Q: The target is the pyocin knob domain-containing protein from Collinsella stercoris, and the binder is a nanobody. Each chain is numbered sequentially as shown.
Target: MKANEQKISLNDLTKTGLYTAFSPDNAPSEVKGSWVTVINIVLAGNVNFRSQILWSNNAAYGAYLRNCSSGSWSEWMRL
Starting nanobody: QVQLVESGGGSVQAGGSLRLSCAASGRTDDIPLMAWFRQAPGKERENVAVISFSGYRTYYAESVKGRFTISRDNAKNTVYLQMNSLKPEDTAVYYCAANTDGFYITTDASDYPYWGQGTQVTVSS

Modelled complex:
Amino acid sequence: MKANEQKISLNDLTKTGLYTAFSPDNAPSEVKGSWVTVINIVLAGNVNFRSQILWSNNAAYGAYLRNCSSGSWSEWMRL
Amino acid sequence: QVQLVESGGGSVQAGGSLRLSCAASGRTDDIPLMAWFRQAPGKERENVAVISFSGYRTYYAESVKGRFTISRDNAKNTVYLQMNSLKPEDTAVYYCAANTDGFYITTDASDYPYWGQGTQVTVSS
Repeated sequence: MKANEQKISLNDLTKTGLYTAFSPDNAPSEVKGSWVTVINIVLAGNVNFRSQILWSNNAAYGAYLRNCSSGSWSEWMRL
Repeated sequence: QVQLVESGGGSVQAGGSLRLSCAASGRTDDIPLMAWFRQAPGKERENVAVISFSGYRTYYAESVKGRFTISRDNAKNTVYLQMNSLKPEDTAVYYCAANTDGFYITTDASDYPYWGQGTQVTVSS
């Protein structure tokens, strides 16, 4: 299985960084089928506390925010 | 910086079940990929299953699909392999492996820097 052809899940991002992905799993349903940019932030080195900001290359959609607190993700909030 | 210790191996009759565990220690709170590999006598080590950090992405070798289930409990830093409907050809040493840097599923052993010492599974007819 070639890694560069795989769909990813945004729930699997464990390191702070900037990611780009095509139609990743666990993204807002509105951006399905588009390329997205994701900022993933791991708070205080603890993977159970993460924040994600996401936007699509399709200008019709805005930006979205969600947070992981104690291992549980909030819903996506449109900004 | 990650140590892996497998357990749960043993001998079982064909059609039986075993559950393998792999306890991770060291810097374990963000291991992106955990996997099981196996090596039968005279054969190359082969991937059995892979699981992503959240468990949302999994992979199974075709020879074990529908019979084996990989899972992980991040609170216990432990990955499991539930092996059902065991066959003599499943006899092998089973190895737990970890990749700390990737976020794509990979079945290539060279992508896994951390390995346990292995646990023997023997399935008799």
These rankings come from computed structures and predicted binding; nothing here is a laboratory measurement. The first variant combines Arg57Lys in CDR2 with Phe103Leu and Ile105Met in CDR3. Arg57 pairs with the target's Asp25, hydrogen-bonds to the backbone of Lys7 and packs against Lys7. Phe103 covers Ile8, Leu13 and Tyr19, while Ile105 sits on Gln6. What happens?

A: It ranks higher than the starting design and becomes the reference. Lys57 keeps the salt bridge and hydrogen bond but packs on Ile8 instead of Lys7. Leu103 covers the same three residues, and Met105 adds contact with Met1. One plausible benefit is that Lys57 keeps its useful charge without packing against another lysine, though the three mutations are not separated.

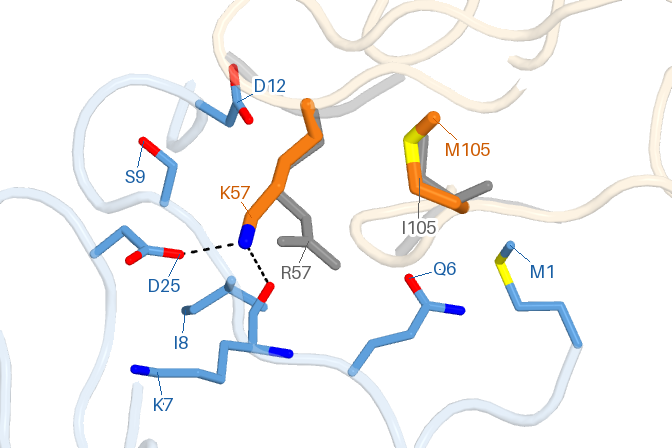
Arg57Lys and Ile105Met near the target's Met1, Gln6, Lys7, Ile8 and Asp25, with old side chains gray, new ones orange and target residues blue. In every panel, a dashed line is a polar contact in that particular model; the discussion ignores those that don't recur across predictions.

Q: Next come Pro32Gln in CDR1, Lys57Asn and Met105Asp. Pro32 only grazes the target's Thr14 and Lys15; Lys57 and Met105 make the contacts just described. Does the trio help?

A: No, it ranks far lower, and the reference stays. The model finds no dependable arrangement, so the new contacts can't be read. Asn57 has no charge to pair with Asp25, which probably contributes, but the other two mutations may matter as well.

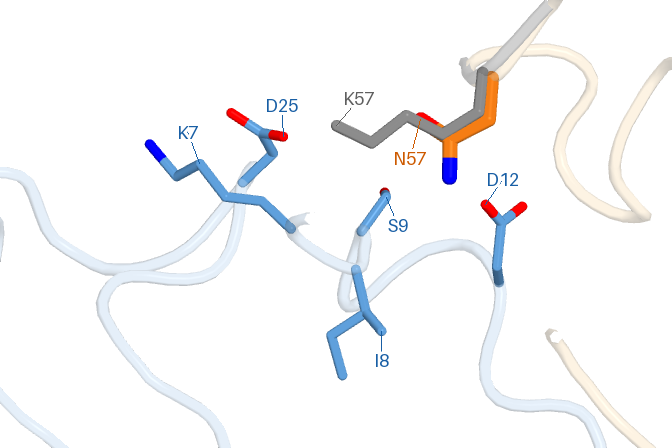
Lys57Asn laid onto the earlier design's pose, beside the target's Lys7, Ile8, Ser9, Asp12 and Asp25.

Q: What about Asp30Gln in CDR1 with Phe53Leu in CDR2? Asp30 rests on Thr14, and in the starting model it also pairs with Lys15. Phe53 packs on Thr14 and Val47.

A: This variant drops far below the reference, which is kept. Its predicted placement is too uncertain to interpret contact by contact. Gln30 is neutral, so losing the attraction to Lys15 is a reasonable suspect; the part played by Leu53 can't be told apart.

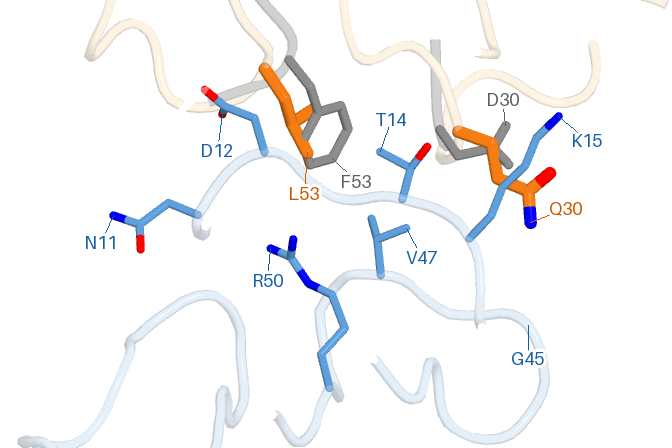
Asp30Gln and Phe53Leu near the target's Thr14, Lys15 and Val47.

Q: Now Pro32His is paired with Leu103Gln. Pro32 has its slight contact with Thr14 and Lys15, and Leu103 lies across Ile8, Leu13 and Tyr19. How does this compare?

A: Far lower, so the reference is unchanged. Gln103 keeps only Tyr19, and His32 just brushes Asp12. Elsewhere, Lys57 shifts from Ile8 to Ser9, Asp30 leaves Thr14, and Met105 leaves Met1. A polar glutamine is likely a poor match for the greasy Ile8 and Leu13 surface, although His32 could share the blame.

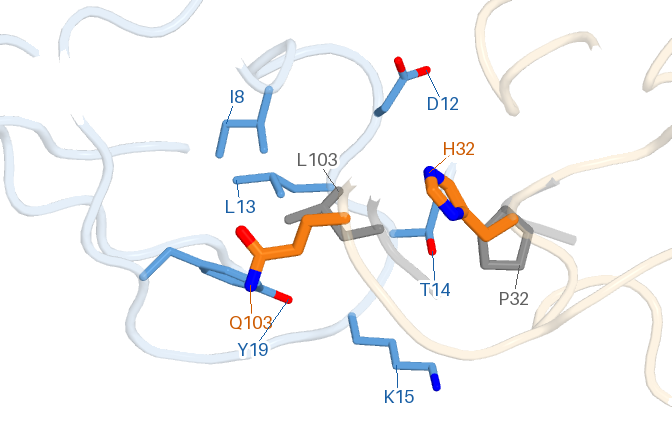
Pro32His and Leu103Gln around the target's Ile8, Asp12, Leu13, Thr14 and Tyr19.

Q: Consider Asp29Asn in CDR1 together with Ser52Asn in CDR2. Asp29 lies at the edge, lightly touching Gly45 and Val47; Ser52 hydrogen-bonds to Asp12. Is either spot tolerant?

A: The pair can't show that for either one alone, but together they rank far lower and are not carried forward. No trustworthy pose emerges. Asparagine can still hydrogen-bond, so the contacts don't explain the size of the drop.

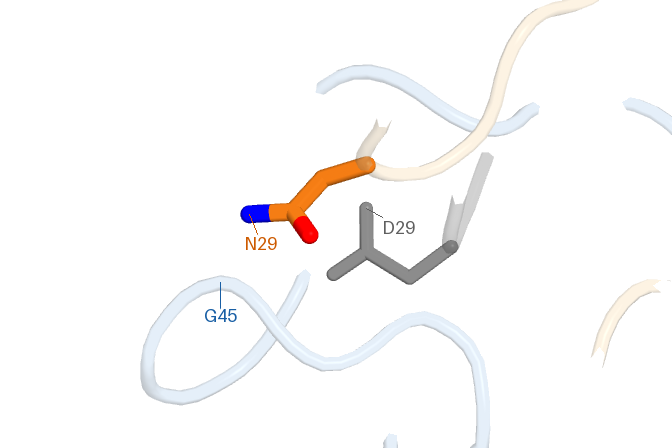
Asp29Asn near the target's Gly45.

Q: The next variant carries Asp30Ser, Lys57Arg and Leu103Tyr. In the reference, Asp30 touches Thr14, Lys57 holds Asp25 and the Lys7 backbone while packing on Ile8, and Leu103 covers Ile8, Leu13 and Tyr19.

A: It ranks lower, though not drastically, and the reference holds. On paper the replaced positions look well occupied: Ser30 reaches Thr14 and Val47, Arg57 keeps its bonds and packs on both Lys7 and Ile8, and Tyr103 covers the same trio. But Met105 loses its packing on Met1 and its backbone hydrogen bond to Gln6, which may account for some of the decline.

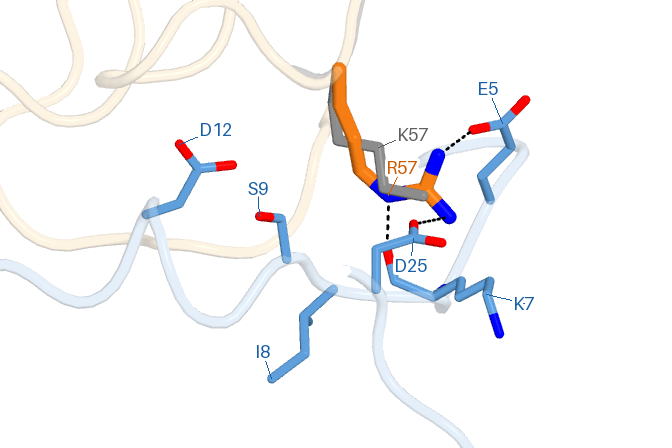
Lys57Arg beside the target's Glu5, Lys7, Ile8, Asp12 and Asp25.

Q: Lys57Gln arrives with Tyr104Met in CDR3. Lys57 has the same charge pair and backbone bond, and Tyr104 packs on Ala3, Gln6 and Ile8. What is predicted?

A: A far lower rank, leaving the reference in place. The modelled interface isn't settled enough to list replacements. Gln57 is polar but uncharged, so it can't replace the salt bridge to Asp25; whether Met104 also hurts remains open.

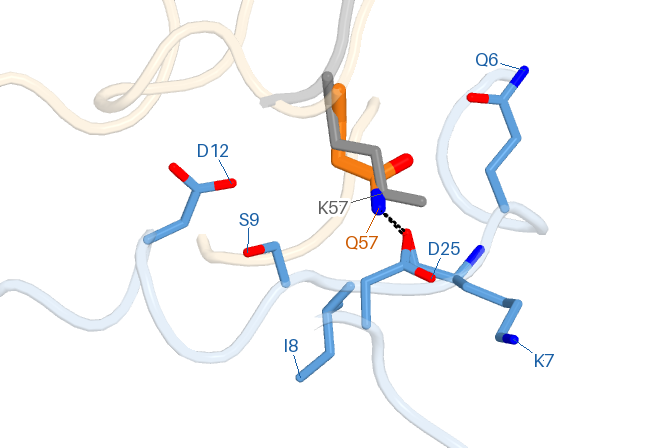
Lys57Gln beside the target's Gln6, Lys7, Ile8, Asp12 and Asp25.

Q: Tyr56Glu in CDR2 is tried with Met105Ile. Tyr56 packs on Ser9, Asp25 and Asn26, while Met105 packs on Met1 and Gln6 and bonds to Gln6 through its backbone.

A: This one ranks higher and becomes the new reference. Glu56 hydrogen-bonds to Ser9, Asn11 and Asn26 and packs on Asn11. Ile105 keeps Met1 and the backbone bond but no longer packs on Gln6, and Asp30 leaves Thr14. The likely gain is a polar side chain meeting polar neighbors, though Ile105 changes at the same time.

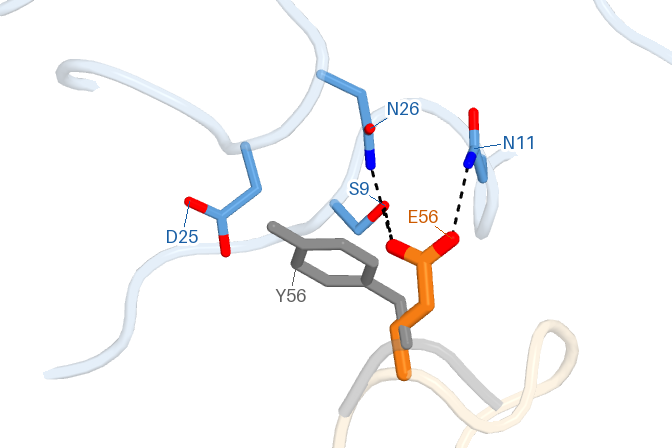
Tyr56Glu among the target's Ser9, Asn11, Asp25 and Asn26.

Q: Three mutations follow: Glu56Gly, Lys57Asn and Tyr104Phe. They replace the new hydrogen-bonding glutamate, the lysine paired with Asp25, and the tyrosine on Ala3, Gln6 and Ile8. Where does that land?

A: Far below the reference, which remains. Gly56 makes no lasting contact and Asn57 only skims Lys7, Ile8, Ser9 and Asp12. Phe104 retains all of Tyr104's packing. Phe53 loses a backbone hydrogen bond to Asp12, and Leu103 loses Tyr19. The missing polar and charged groups at 56 and 57 are the likelier problem, but they aren't isolated.

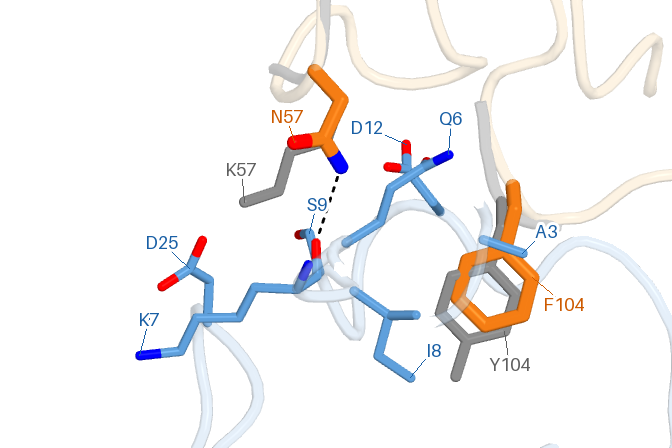
Lys57Asn and Tyr104Phe near the target's Ala3, Gln6, Lys7, Ile8 and Asp25.

Q: Pro32Asp, Ser52Arg and Lys57Asp come together. Pro32 grazes Thr14 and Lys15, Ser52 bonds to Asp12, and Lys57 pairs with Asp25. Can the charges be rearranged this way?

A: The prediction is against it: the variant ranks far lower and the reference stays. Its pose is too doubtful to describe. Asp57 would put a negative charge where Lys57 meets the negative Asp25, so repulsion is a fair inference, with the other two effects unresolved.

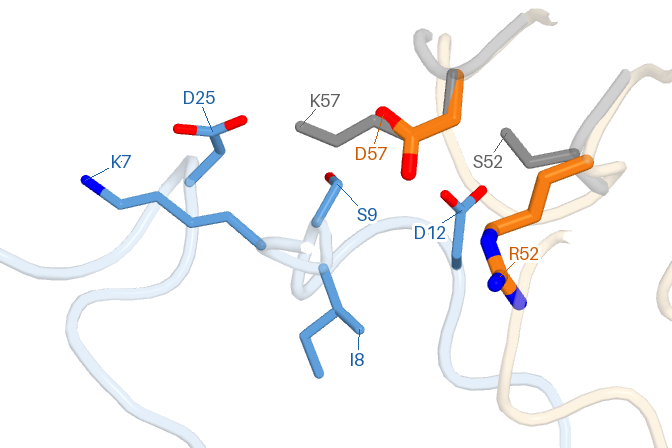
Ser52Arg and Lys57Asp laid onto the earlier design's pose, near the target's Lys7, Ile8, Asp12 and Asp25.

Q: What of Ile31Thr in CDR1 with Leu103Tyr? Ile31 has no stable target contact, while Leu103 packs on Ile8, Leu13 and Tyr19.

A: The variant ranks level with the reference, so it isn't adopted. Thr31 stays out of contact, and Tyr103 adds Asp12 to the original three. Pro32 gains packing on Thr14, but Tyr59 in CDR2 loses Met1. Tyrosine seems able to cover this surface as leucine does, being large and largely nonpolar.

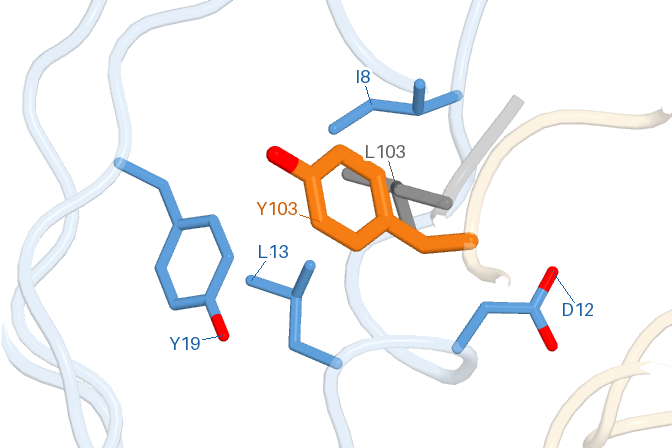
Leu103Tyr against the target's Ile8, Asp12, Leu13 and Tyr19.

Q: Leu33Gln in CDR1 joins Lys57Asn and Tyr104Phe. Leu33 doesn't steadily touch the target; Lys57 and Tyr104 have their usual roles.

A: It ranks far lower, and the reference is retained. Gln33 remains off the target, Phe104 again matches Tyr104's contacts, and Asn57 manages only faint touches to Lys7, Ser9 and Asp12. The lost charge pair with Asp25 is again the clearest weakness, though Gln33 may add an effect the contacts don't reveal.

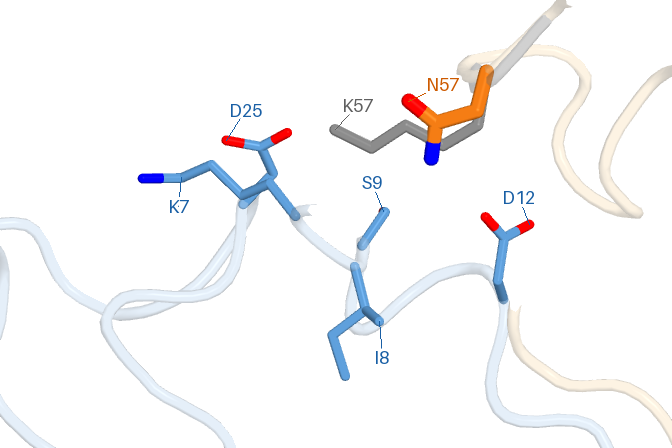
Lys57Asn beside the target's Lys7, Ile8, Ser9, Asp12 and Asp25.

Q: Next are Phe53Pro, Lys57Arg and Leu103Ile. Phe53 bonds to Asp12 through its backbone and packs on Thr14 and Val47; Lys57 and Leu103 act as before.

A: The result ranks far lower and is set aside. Pro53 packs on Asp12 and Thr14 but loses the backbone bond and Val47. Arg57 preserves its bonds and adds Lys7, while Ile103 gives up Ile8. Ile31 gains Val47 and Asp101 gains a salt bridge to Lys15, but Thr100 loses its backbone bond there. Less nonpolar coverage from positions 53 and 103 may outweigh the gains.

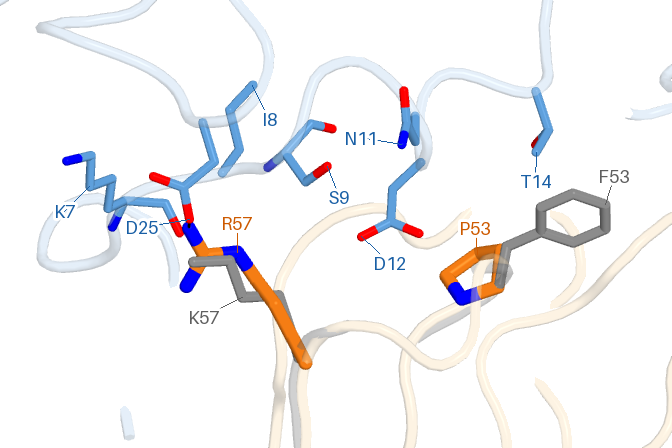
Phe53Pro and Lys57Arg near the target's Lys7, Ile8, Asp12, Thr14 and Asp25.

Q: Thr100Asp and Thr106Glu both alter CDR3. Thr100 contacts Lys15 through its backbone, and Thr106 makes no steady contact. Does added negative charge matter?

A: Apparently little: the variant ranks level, and the reference is kept. Asp100 maintains the backbone bond and Glu106 stays clear of the target. Ile105 moves its packing from Met1 to Gln6. With the new side chains making no recorded contact, a small effect is unsurprising.

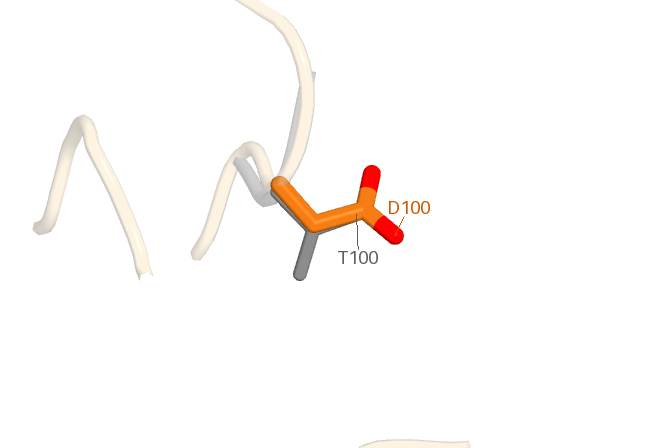
Thr100Asp, with no target residue close enough to be drawn.

Q: Ser54Leu, Glu56Leu and Asp101Trp are combined. Ser54 in CDR2 packs on Asn11 and bonds to Asp12 through both backbone and side chain. Glu56 bonds to Ser9, Asn11 and Asn26, and Asp101 in CDR3 lightly touches Lys15.

A: Down it goes, ranking far lower, with the reference unchanged. The model gives no reliable interface. Neither leucine side chain can make the hydrogen bonds it replaces, a likely cost on this polar surface, while Trp101's share is unknown.

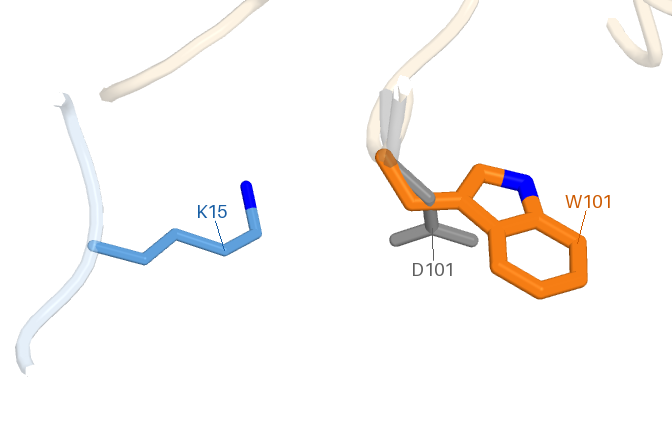
Asp101Trp laid onto the earlier design's pose, near the target's Lys15.

Q: Pro32Val, Asp101Tyr and Tyr104Asp come next. Pro32 and Asp101 are marginal contacts, whereas Tyr104 packs on Ala3, Gln6 and Ile8.

A: The variant ranks far lower, so the reference stands. Val32 just meets Thr14, and Tyr101 still only touches Lys15. Asp104 loses Ala3 and keeps a faint hold on Gln6 and Ile8, while Ile105 gains Gln6. A charged side chain probably suits the nonpolar Ala3 and Ile8 badly.

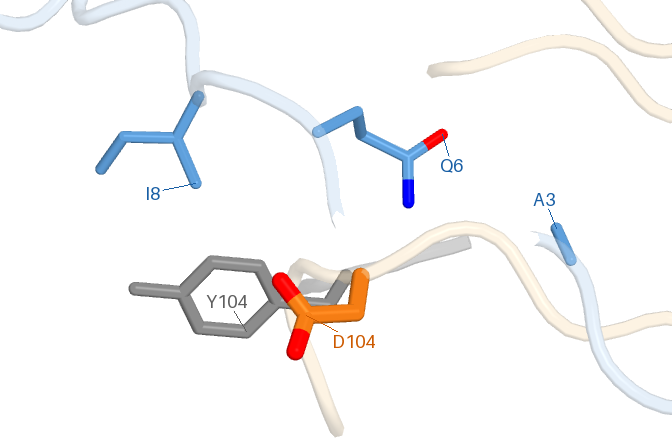
Tyr104Asp near the target's Ala3, Gln6 and Ile8.

Q: And Pro32Ser, Leu103Tyr and Tyr104Val together? Pro32 grazes Thr14 and Lys15, Leu103 covers Ile8, Leu13 and Tyr19, and Tyr104 packs on Ala3, Gln6 and Ile8.

A: This variant ranks higher and replaces the reference. Ser32 lightly touches Thr14, Tyr103 adds Asp12, and Val104 keeps Ala3 and Gln6 but not Ile8. Ile105 loses Met1. Both CDR3 replacements still offer nonpolar surface, which fits the patch, but the gain can't be assigned to one mutation.

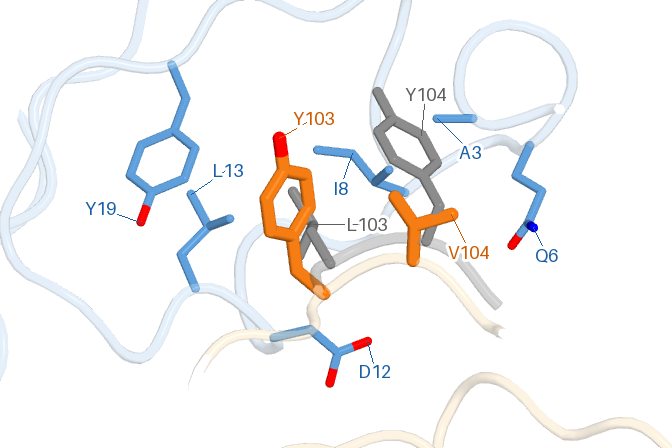
Leu103Tyr and Tyr104Val near the target's Ala3, Gln6, Ile8, Leu13 and Tyr19.

Q: Which design finishes best, and what does this target want from a binder?

A: The last variant is the overall best, and it is predicted to rank far higher than the start. It differs by Pro32Ser, Tyr56Glu, Arg57Lys, Phe103Tyr and Tyr104Val; position 105 is isoleucine again.
Final nanobody: QVQLVESGGGSVQAGGSLRLSCAASGRTDDISLMAWFRQAPGKERENVAVISFSGEKTYYAESVKGRFTISRDNAKNTVYLQMNSLKPEDTAVYYCAANTDGYVITTDASDYPYWGQGTQVTVSS

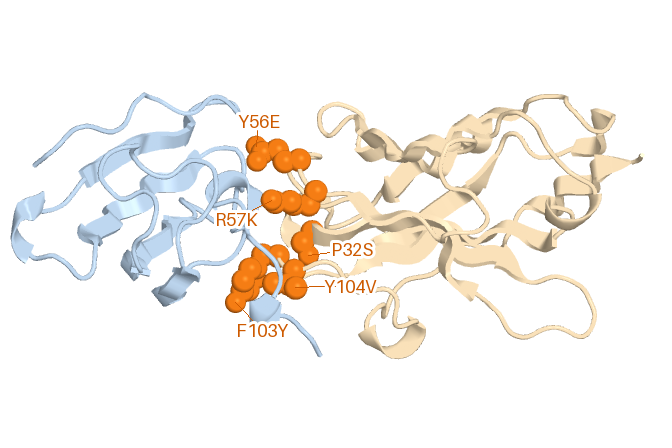
The whole final complex, with the target pale blue, the binder pale orange and the side chains that differ from the start as orange spheres.

The predictions favor a positive residue at 57, facing Asp25. Lysine appears in every reference after the start; arginine keeps the salt bridge but occurs only in lower-ranked mixtures since, and neutral or negative replacements all accompany large drops. At 56, glutamate suits the polar Ser9, Asn11 and Asn26, while glycine and leucine fare badly in combination. Ser52 and Ser54 are best left to hold Asp12.

Position 103 wants a sizeable, mostly nonpolar side chain over Ile8, Leu13 and Tyr19: leucine and tyrosine both serve, and glutamine looks unsuitable. Position 104 favors an uncharged, nonpolar contact, with valine in the best design and aspartate one to avoid. Phe53 and Asp30 are worth keeping, since every variant changing them ranks lower, though never with one mutation alone. Positions 100 and 106 look more forgiving. Because most mutations came in groups, these are preferences to test, not settled rules.